# Recognition of a LexA family transcriptional regulator by a minibinder

The target is a LexA family transcriptional regulator from Bacillota, or possibly one domain of it: MSTGENIKKARINAGLTQKELGERLGITSQSIAQWETGRRGPKYESLQKLSEALGVPVYTLMGISEERERAPIPPGFEPLPKVVSVPLVGAIACGTPILAEQNIEKRIGIPEEWHADFALTCKGDSMAPRYLDGDIVCIRQQPSVENGQIAAVLIGEEATLKRFYQDGDLVTLVPINPAYTPLVYRGSELDSISIEGRVVGFCRGE

The starting design is a minibinder of 67 residues: GREEEERIIKEWLKILRDAYSEIKRDDMQLFLESYEIAYLAYLQSGNEEILEVGKKIKKKRWYFEKV

Here is the predicted structure of the unmutated complex.
Amino acid sequence: MSTGENIKKARINAGLTQKELGERLGITSQSIAQWETGRRGPKYESLQKLSEALGVPVYTLMGISEERERAPIPPGFEPLPKVVSVPLVGAIACGTPILAEQNIEKRIGIPEEWHADFALTCKGDSMAPRYLDGDIVCIRQQPSVENGQIAAVLIGEEATLKRFYQDGDLVTLVPINPAYTPLVYRGSELDSISIEGRVVGFCRGE
Amino acid sequence: GREEEERIIKEWLKILRDAYSEIKRDDMQLFLESYEIAYLAYLQSGNEEILEVGKKIKKKRWYFEKV
Repeated sequence: MSTGENIKKARINAGLTQKELGERLGITSQSIAQWETGRRGPKYESLQKLSEALGVPVYTLMGISEERERAPIPPGFEPLPKVVSVPLVGAIACGTPILAEQNIEKRIGIPEEWHADFALTCKGDSMAPRYLDGDIVCIRQQPSVENGQIAAVLIGEEATLKRFYQDGDLVTLVPINPAYTPLVYRGSELDSISIEGRVVGFCRGE
Repeated sequence: GREEEERIIKEWLKILRDAYSEIKRDDMQLFLESYEIAYLAYLQSGNEEILEVGKKIKKKRWYFEKV
């Protein structure tokens, strides 16, 4: 089926008129009709918006099946992992849980097999060369990490990435970049920090 | 028929090329989504042009490391 036919099918299955769908997207019902009849092909960004509004994947709107009749896979064309949506956390309101809705900047796609619960954008060079400015660093939420693991740590209103070490009531948070000084917390000072989870992976575009 | 399948594949190629042209360095979601789409479209069709677009998307180089 064509993309237009699939859009129509998905709209009807969602119980929406062309006018209602247009209102959700901020466009005219005429624009929806042009896509559905095939008079105009939607751009990829439009398919993403339709996917969100209709609750179906972009590939479904394109008429691409997950069915298993396969061409042979050439070397170097291996599948990427299946993608899931997780929150990308930005600025954190004081006194709120890190995943509170107000702290979520947007949702992003990451590999499902990482079992990450959220992501942070690495800012600055304190974790260089392992994690660079702009990296999307994926976190599995957990209350503690093992010594030597990279943790997401909430200090005040800032989530940061550090290598974690603990010996009794002494916690040392070590930037990977040796130009930066480790942070040391002991005893009652530990109440001022929160371990939010461990790094399970990162994503970087070129 | 065969002509309809060719028309649908051309439509897929147009959409995938549009997605490829919009991939920026920091657009991980677009990269992952468009590569998955190219992969599934290739598996279903065996079309060599779709394979080439998928390879171009992959060459935008996306690093990931699982711990």

The site has three parts. A helical patch of the target, around Y44, V58 and M62, meets the binder's first two helices. A long target loop containing I64, P74 and F77 runs past the second and third helices. Finally, the target strand from V199 to G205 pairs with a short strand at the binder's C terminus.

Every structure and binding outcome described here is computed, and none comes from an experiment. Each variant is compared with its parent, the best design up to that point.

## 1. L40Q

L40Q is a predicted loss for binding. In the parent, L40 on the second helix rests against target Y59, whereas the variant cannot be placed on the target with confidence. Its contacts are therefore unknown, but a polar amide is probably a poor substitute for leucine against an aromatic ring. The change is dropped.

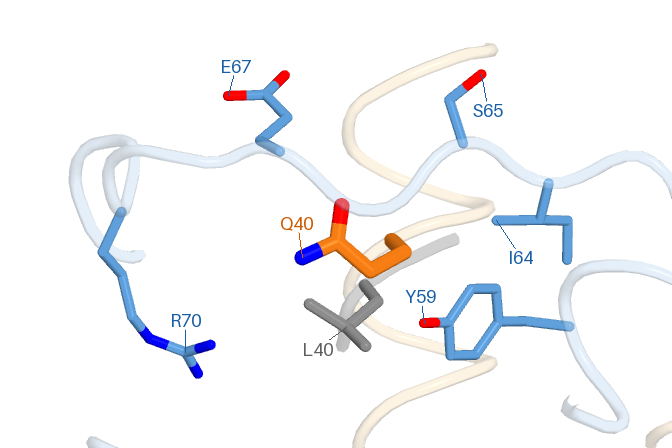
L40Q is shown with the old side chain in gray, the new one in orange, and target residues including Y59, I64 and R70 in blue. Only one of the repeated predictions is pictured each time, with dashes for its possible hydrogen bonds; the text follows the consensus of the predictions, so the two can differ.

## 2. G54L

Introduced into the binder, G54L gives a predicted affinity that is greatly improved. Glycine at this position in the third helix only grazes target F77, while leucine packs against the ring. The gain plausibly comes from covering hydrophobic surface, and leucine also favors a helix more than glycine does. Farther away, binder M28, Q29 and L32 pick up contacts with target I108 and G109, although some other contacts lapse. This variant becomes the parent.

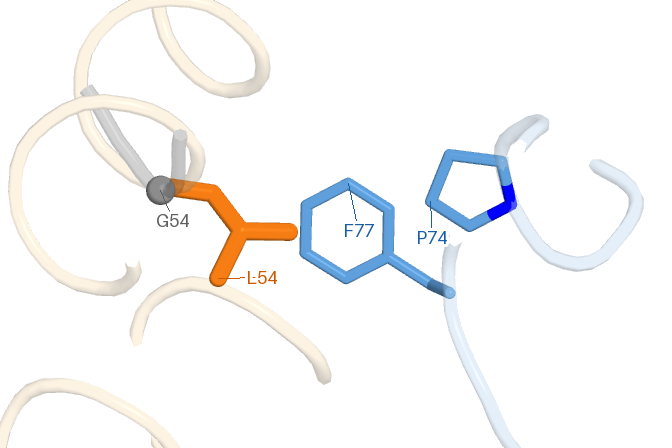
G54L is shown beside target P74 and F77.

## 3. L43Q/Q44N

In this binder, L43Q/Q44N is a neutral change for predicted binding. Both positions lie at the end of the second helix. Q43 keeps leucine's main-chain hydrogen bonds to target R70 and A71, which require no particular side chain, and adds packing on target I73. N44 retains the bond to the target S65 backbone and also reaches that of R68. Binder Y39 meanwhile trades target F77 and E78 for I73, so gains and losses may cancel. Neither change is kept.

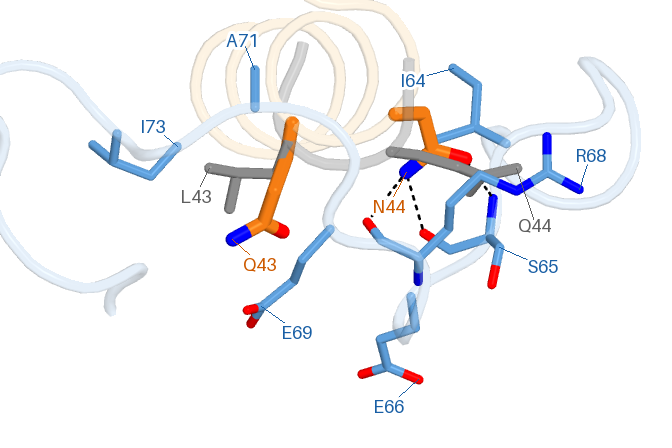
L43Q/Q44N is shown with target S65, R68, E69, A71 and I73.

## 4. Q44N

With Q44N alone, the design is predicted to bind about as tightly as the parent. The shorter amide again adds a hydrogen bond to the target R68 backbone, along with packing on target S65. An extra hydrogen bond may bring little when its partners could otherwise bond to water. The parent stands.

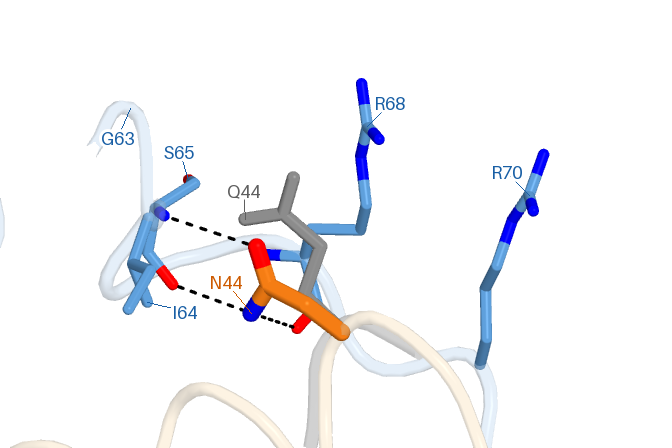
Q44N is shown with target I64, S65, R68 and R70.

## 5. D18E/Q44N

D18E/Q44N is a gain for modelled binding. On the first helix, E18 preserves aspartate's hydrogen bond to the target Y44 backbone and now also lies against target K43. N44 behaves as before. Since Q44N alone is neutral in the same parent, the gain points to D18E, by itself or in combination. Its extra methylene probably supplies reach, and an acid suits the neighborhood of a lysine. Both changes are carried forward.

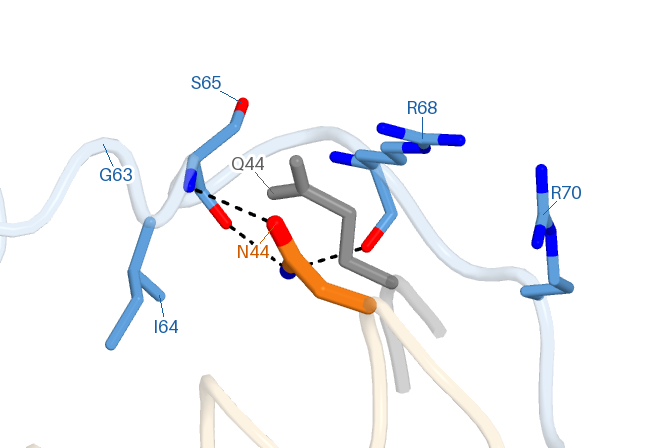
The Q44N change of this pair is shown near target S65, R68 and R70.

## 6. R25W/N44Q/Y63E/E65M

Introduced together, R25W/N44Q/Y63E/E65M compromise the computed affinity. In a binder loop, W25 meets target E206 as arginine does, while Q44 gives up the bond to target R68. More happens along the binder strand. E63 loses tyrosine's packing on target F202 and its main-chain bond to target R204. M65 still touches target F202 but no longer pairs with its backbone, and binder R61 loses its bond to target E206. Frayed strand pairing is a likely cause, though no single change can be blamed. The parent is retained.

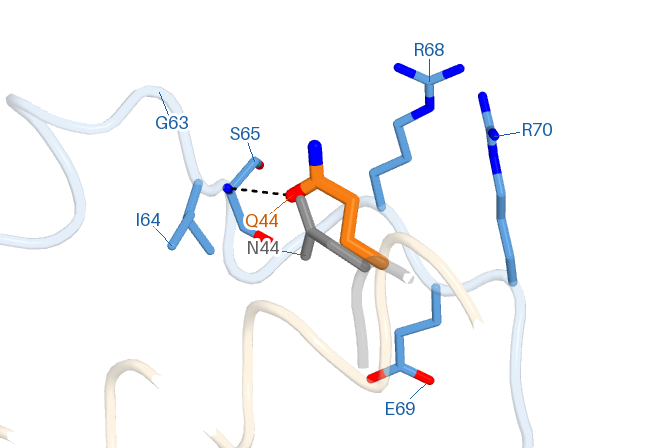
N44Q is shown with target S65, R68, E69 and R70.

## 7. I8R/L43F

Introduced into this binder, I8R/L43F is a setback for predicted binding. Position 8 on the first helix hardly reaches target M1 with either side chain. F43 lies against target R68, E69 and A71, but the main-chain bonds from binder L43 to target R70 and A71 disappear. The bulky ring may hold the loop away from the binder backbone, although the two changes are not separated. Both are discarded.

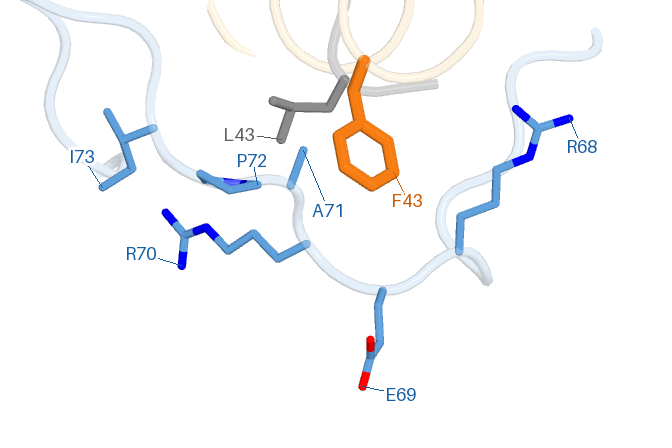
L43F is shown against the target segment from R68 to I73.

## 8. E18N/A41E/L51H/K66I

The variant carrying E18N/A41E/L51H/K66I is expected to bind far more loosely than the parent. In the parent, E18 contacts target K43 and Y44, while A41, L51 and K66 rest on target I64, P74 and W114, respectively. No reliable arrangement emerges for the variant. Placing charged or polar groups at the nonpolar contacts of A41 and L51 could be costly, but any of the changes may contribute. None is kept.

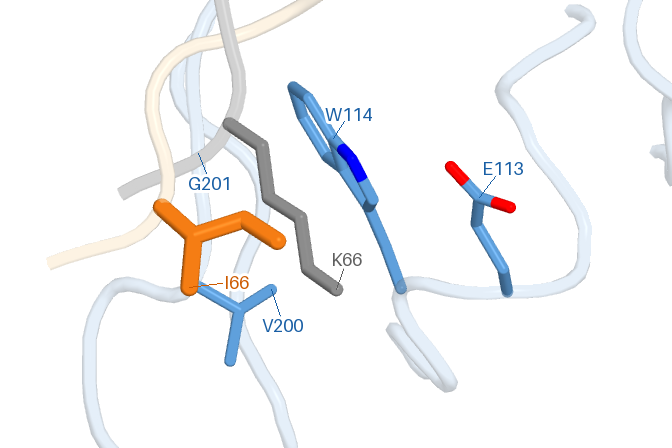
K66I is shown with target E113, W114, V200 and G201.

## 9. N44Q/E65V

N44Q/E65V is binding-neutral in the prediction. Q44 forfeits the bond to the target R68 backbone, and the outcome agrees with the earlier tolerance of either amide. V65 keeps both glutamate's packing on target F202 and its main-chain bond there. Valine suits a strand, and this position seems to need the pairing more than the charge. The parent is unchanged.

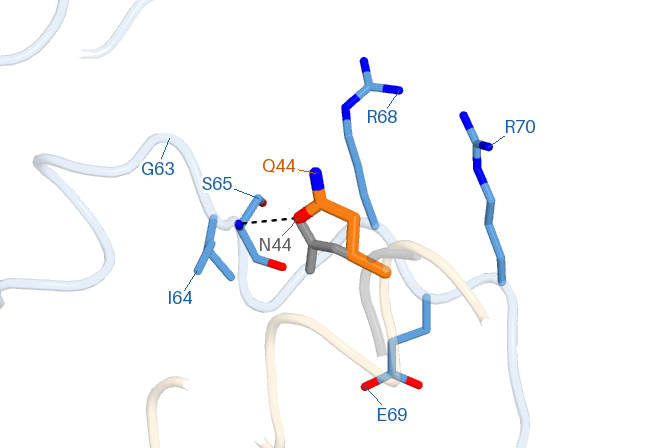
N44Q is shown beside target I64, S65 and R68.

## 10. Y39K

Introduced into the binder, Y39K lowers the predicted affinity. From the second helix, Y39 spans target I73, F77 and L80 and hydrogen-bonds to the backbone of target E78 and L80. Lysine merely brushes target F77 and P79. The loss probably arises because its slender, flexible chain replaces neither the ring's broad packing nor the bonds to the loop. The parent keeps its tyrosine.

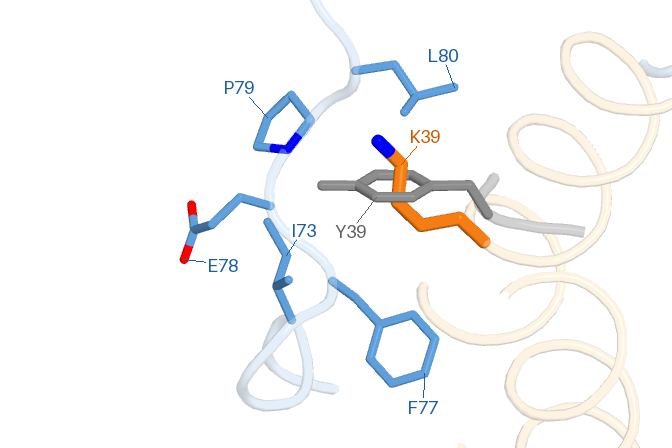
Y39K is shown with target I73, F77, E78, P79 and L80.

## 11. A41L

In this binder, A41L is a large setback for computed binding. Both side chains pack from the second helix onto target I64, so the local contact does not explain the result. Elsewhere, binder M28, L32 and Y39 lose contacts with target I108, G109 and E78, respectively. One inference is that the position has room only for a small residue, which would also fit the poor showing of the variant containing A41E. Alanine stays.

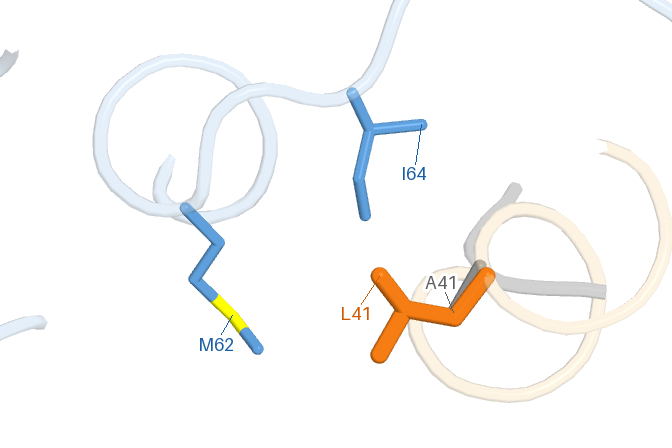
A41L is shown next to target M62 and I64.

## 12. E5D/A19Q

With E5D/A19Q, the design is modelled as a looser binder than the parent. Both first-helix positions keep their partners: D5 still forms a salt bridge with target R70, and Q19 still lies on target Y44. These contacts leave the decline unexplained. An indirect effect is possible, since binder Y39 loses its hold on target F77 and on the backbone of target E78 and L80. The pair is not adopted.

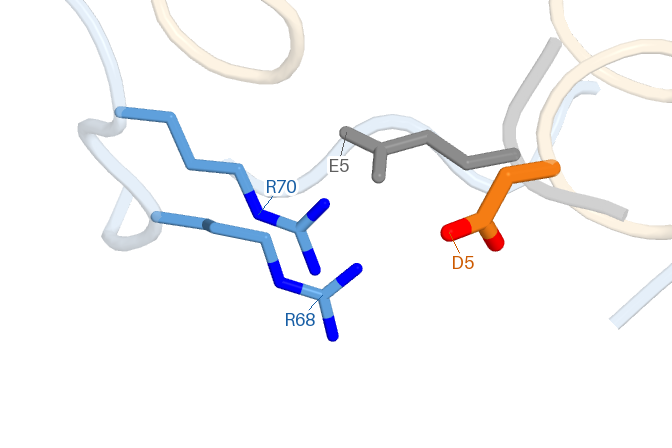
E5D is shown with target R68 and R70.

## 13. I8K/Q29E/Y39R/K58Y

I8K/Q29E/Y39R/K58Y is a predicted gain for binding. K8 remains at the margin of the interface. On the second helix, E29 packs against target I108 and bonds to the backbone of target G109, which the parent's glutamine scarcely reaches. R39 exchanges tyrosine's contacts for packing on target I73, E78 and P79 and a bond to the target F77 backbone. Its flat guanidinium group may engage the loop in a way that lysine cannot.

On the third helix, Y58 loses lysine's bond to target G76 but keeps the contact with target F77, now with an aromatic side chain. The credit cannot be divided among the changes, and all four pass into the new parent.

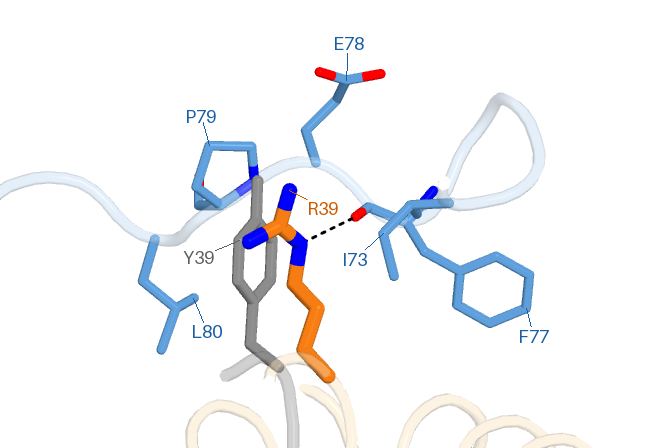
Y39R is shown with target I73, F77, E78, P79 and L80.

## 14. L32F/S34A/Y42F/R61Y

Introduced into the binder, L32F/S34A/Y42F/R61Y gives a modelled affinity that is compromised. The second-helix changes do little locally: F32 adds target V83 to its contact with L80, A34 stays at the fringe of target Y44, and F42 keeps tyrosine's packing on target A71, I73 and P74. Just before the binder strand, however, Y61 loses arginine's main-chain bond to target E206. Binder M28 and E29 also leave target I108, and R39 loses its bond to target F77. Any of these losses could matter. The parent is retained.

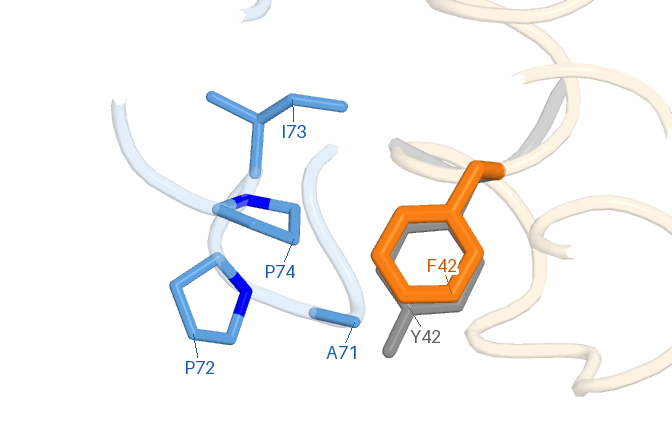
Y42F is shown against target A71, P72, I73 and P74.

## 15. E11L/F64Y

Introduced into this binder, E11L/F64Y is a severe setback for predicted binding. On the first helix, leucine cannot make glutamate's hydrogen bond to target T3. On the strand, Y64 retains phenylalanine's contacts with target P111, W114 and C203, but brings a hydroxyl into these largely nonpolar surroundings. Binder K8 also comes near the like charge of target R68. The lost bond and the cost of burying a hydroxyl are both plausible causes, and neither is isolated. Both changes are dropped.

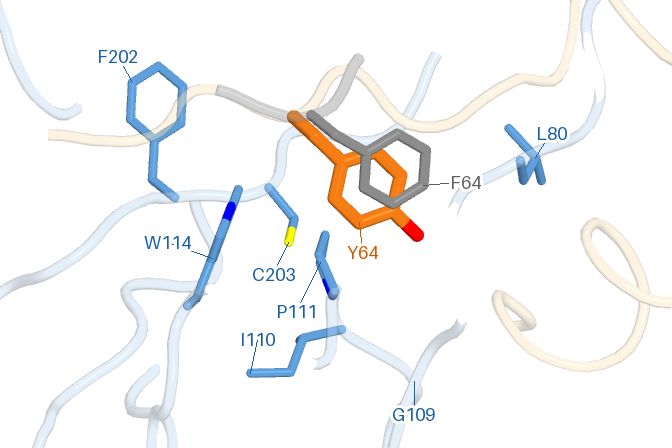
F64Y is shown among target P111, W114, F202 and C203.

## The resulting design

The best design overall is variant 13, which carries I8K/D18E/Q29E/Y39R/Q44N/G54L/K58Y. Its interface is modelled with confidence, and it is predicted to bind far better than the starting design.

Its sequence is: GREEEERKIKEWLKILREAYSEIKRDDMELFLESYEIARLAYLNSGNEEILEVLKKIYKKRWYFEKV

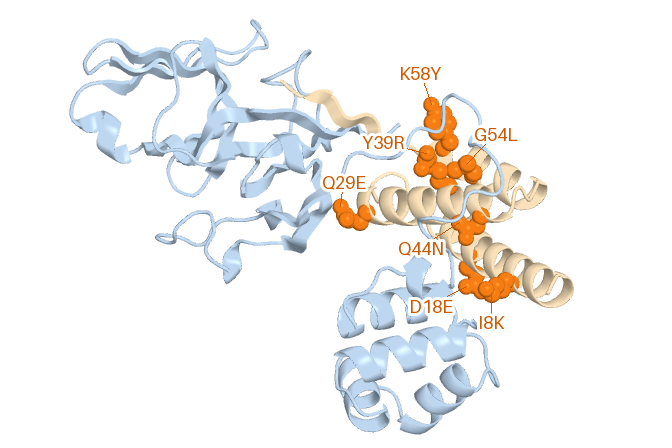
The final complex is shown with the target in pale blue, the binder in pale orange, and side chains that differ from the start as orange spheres.

## What the target asks of a binder

Along the target's long loop, the predictions most clearly favor hydrophobic cover for F77, supplied by binder L54 with Y35 and Y58 alongside. They also favor leucine at binder position 40 against target Y59, a small residue at 41 against target I64, and a side chain at 39 that both packs and hydrogen-bonds, as tyrosine and arginine do. Either amide serves at binder position 44.

At the helical patch, the favored design sets binder W12, I15, A19 and I37 against the surface formed by target Y44, V58 and M62, with glutamates at 11, 18 and 33 providing hydrogen bonds. At the target strand, it maintains main-chain pairing along binder residues 61 to 67, with W62 and F64 packed around target C203.

The predictions disfavor glutamine at binder position 40, lysine at 39 and added bulk at 41. With less certainty, because the changes come in groups, they also argue against a ring at 43, removal of the acid at 11, a hydroxyl at 64, and substitutions that loosen the strand pairing.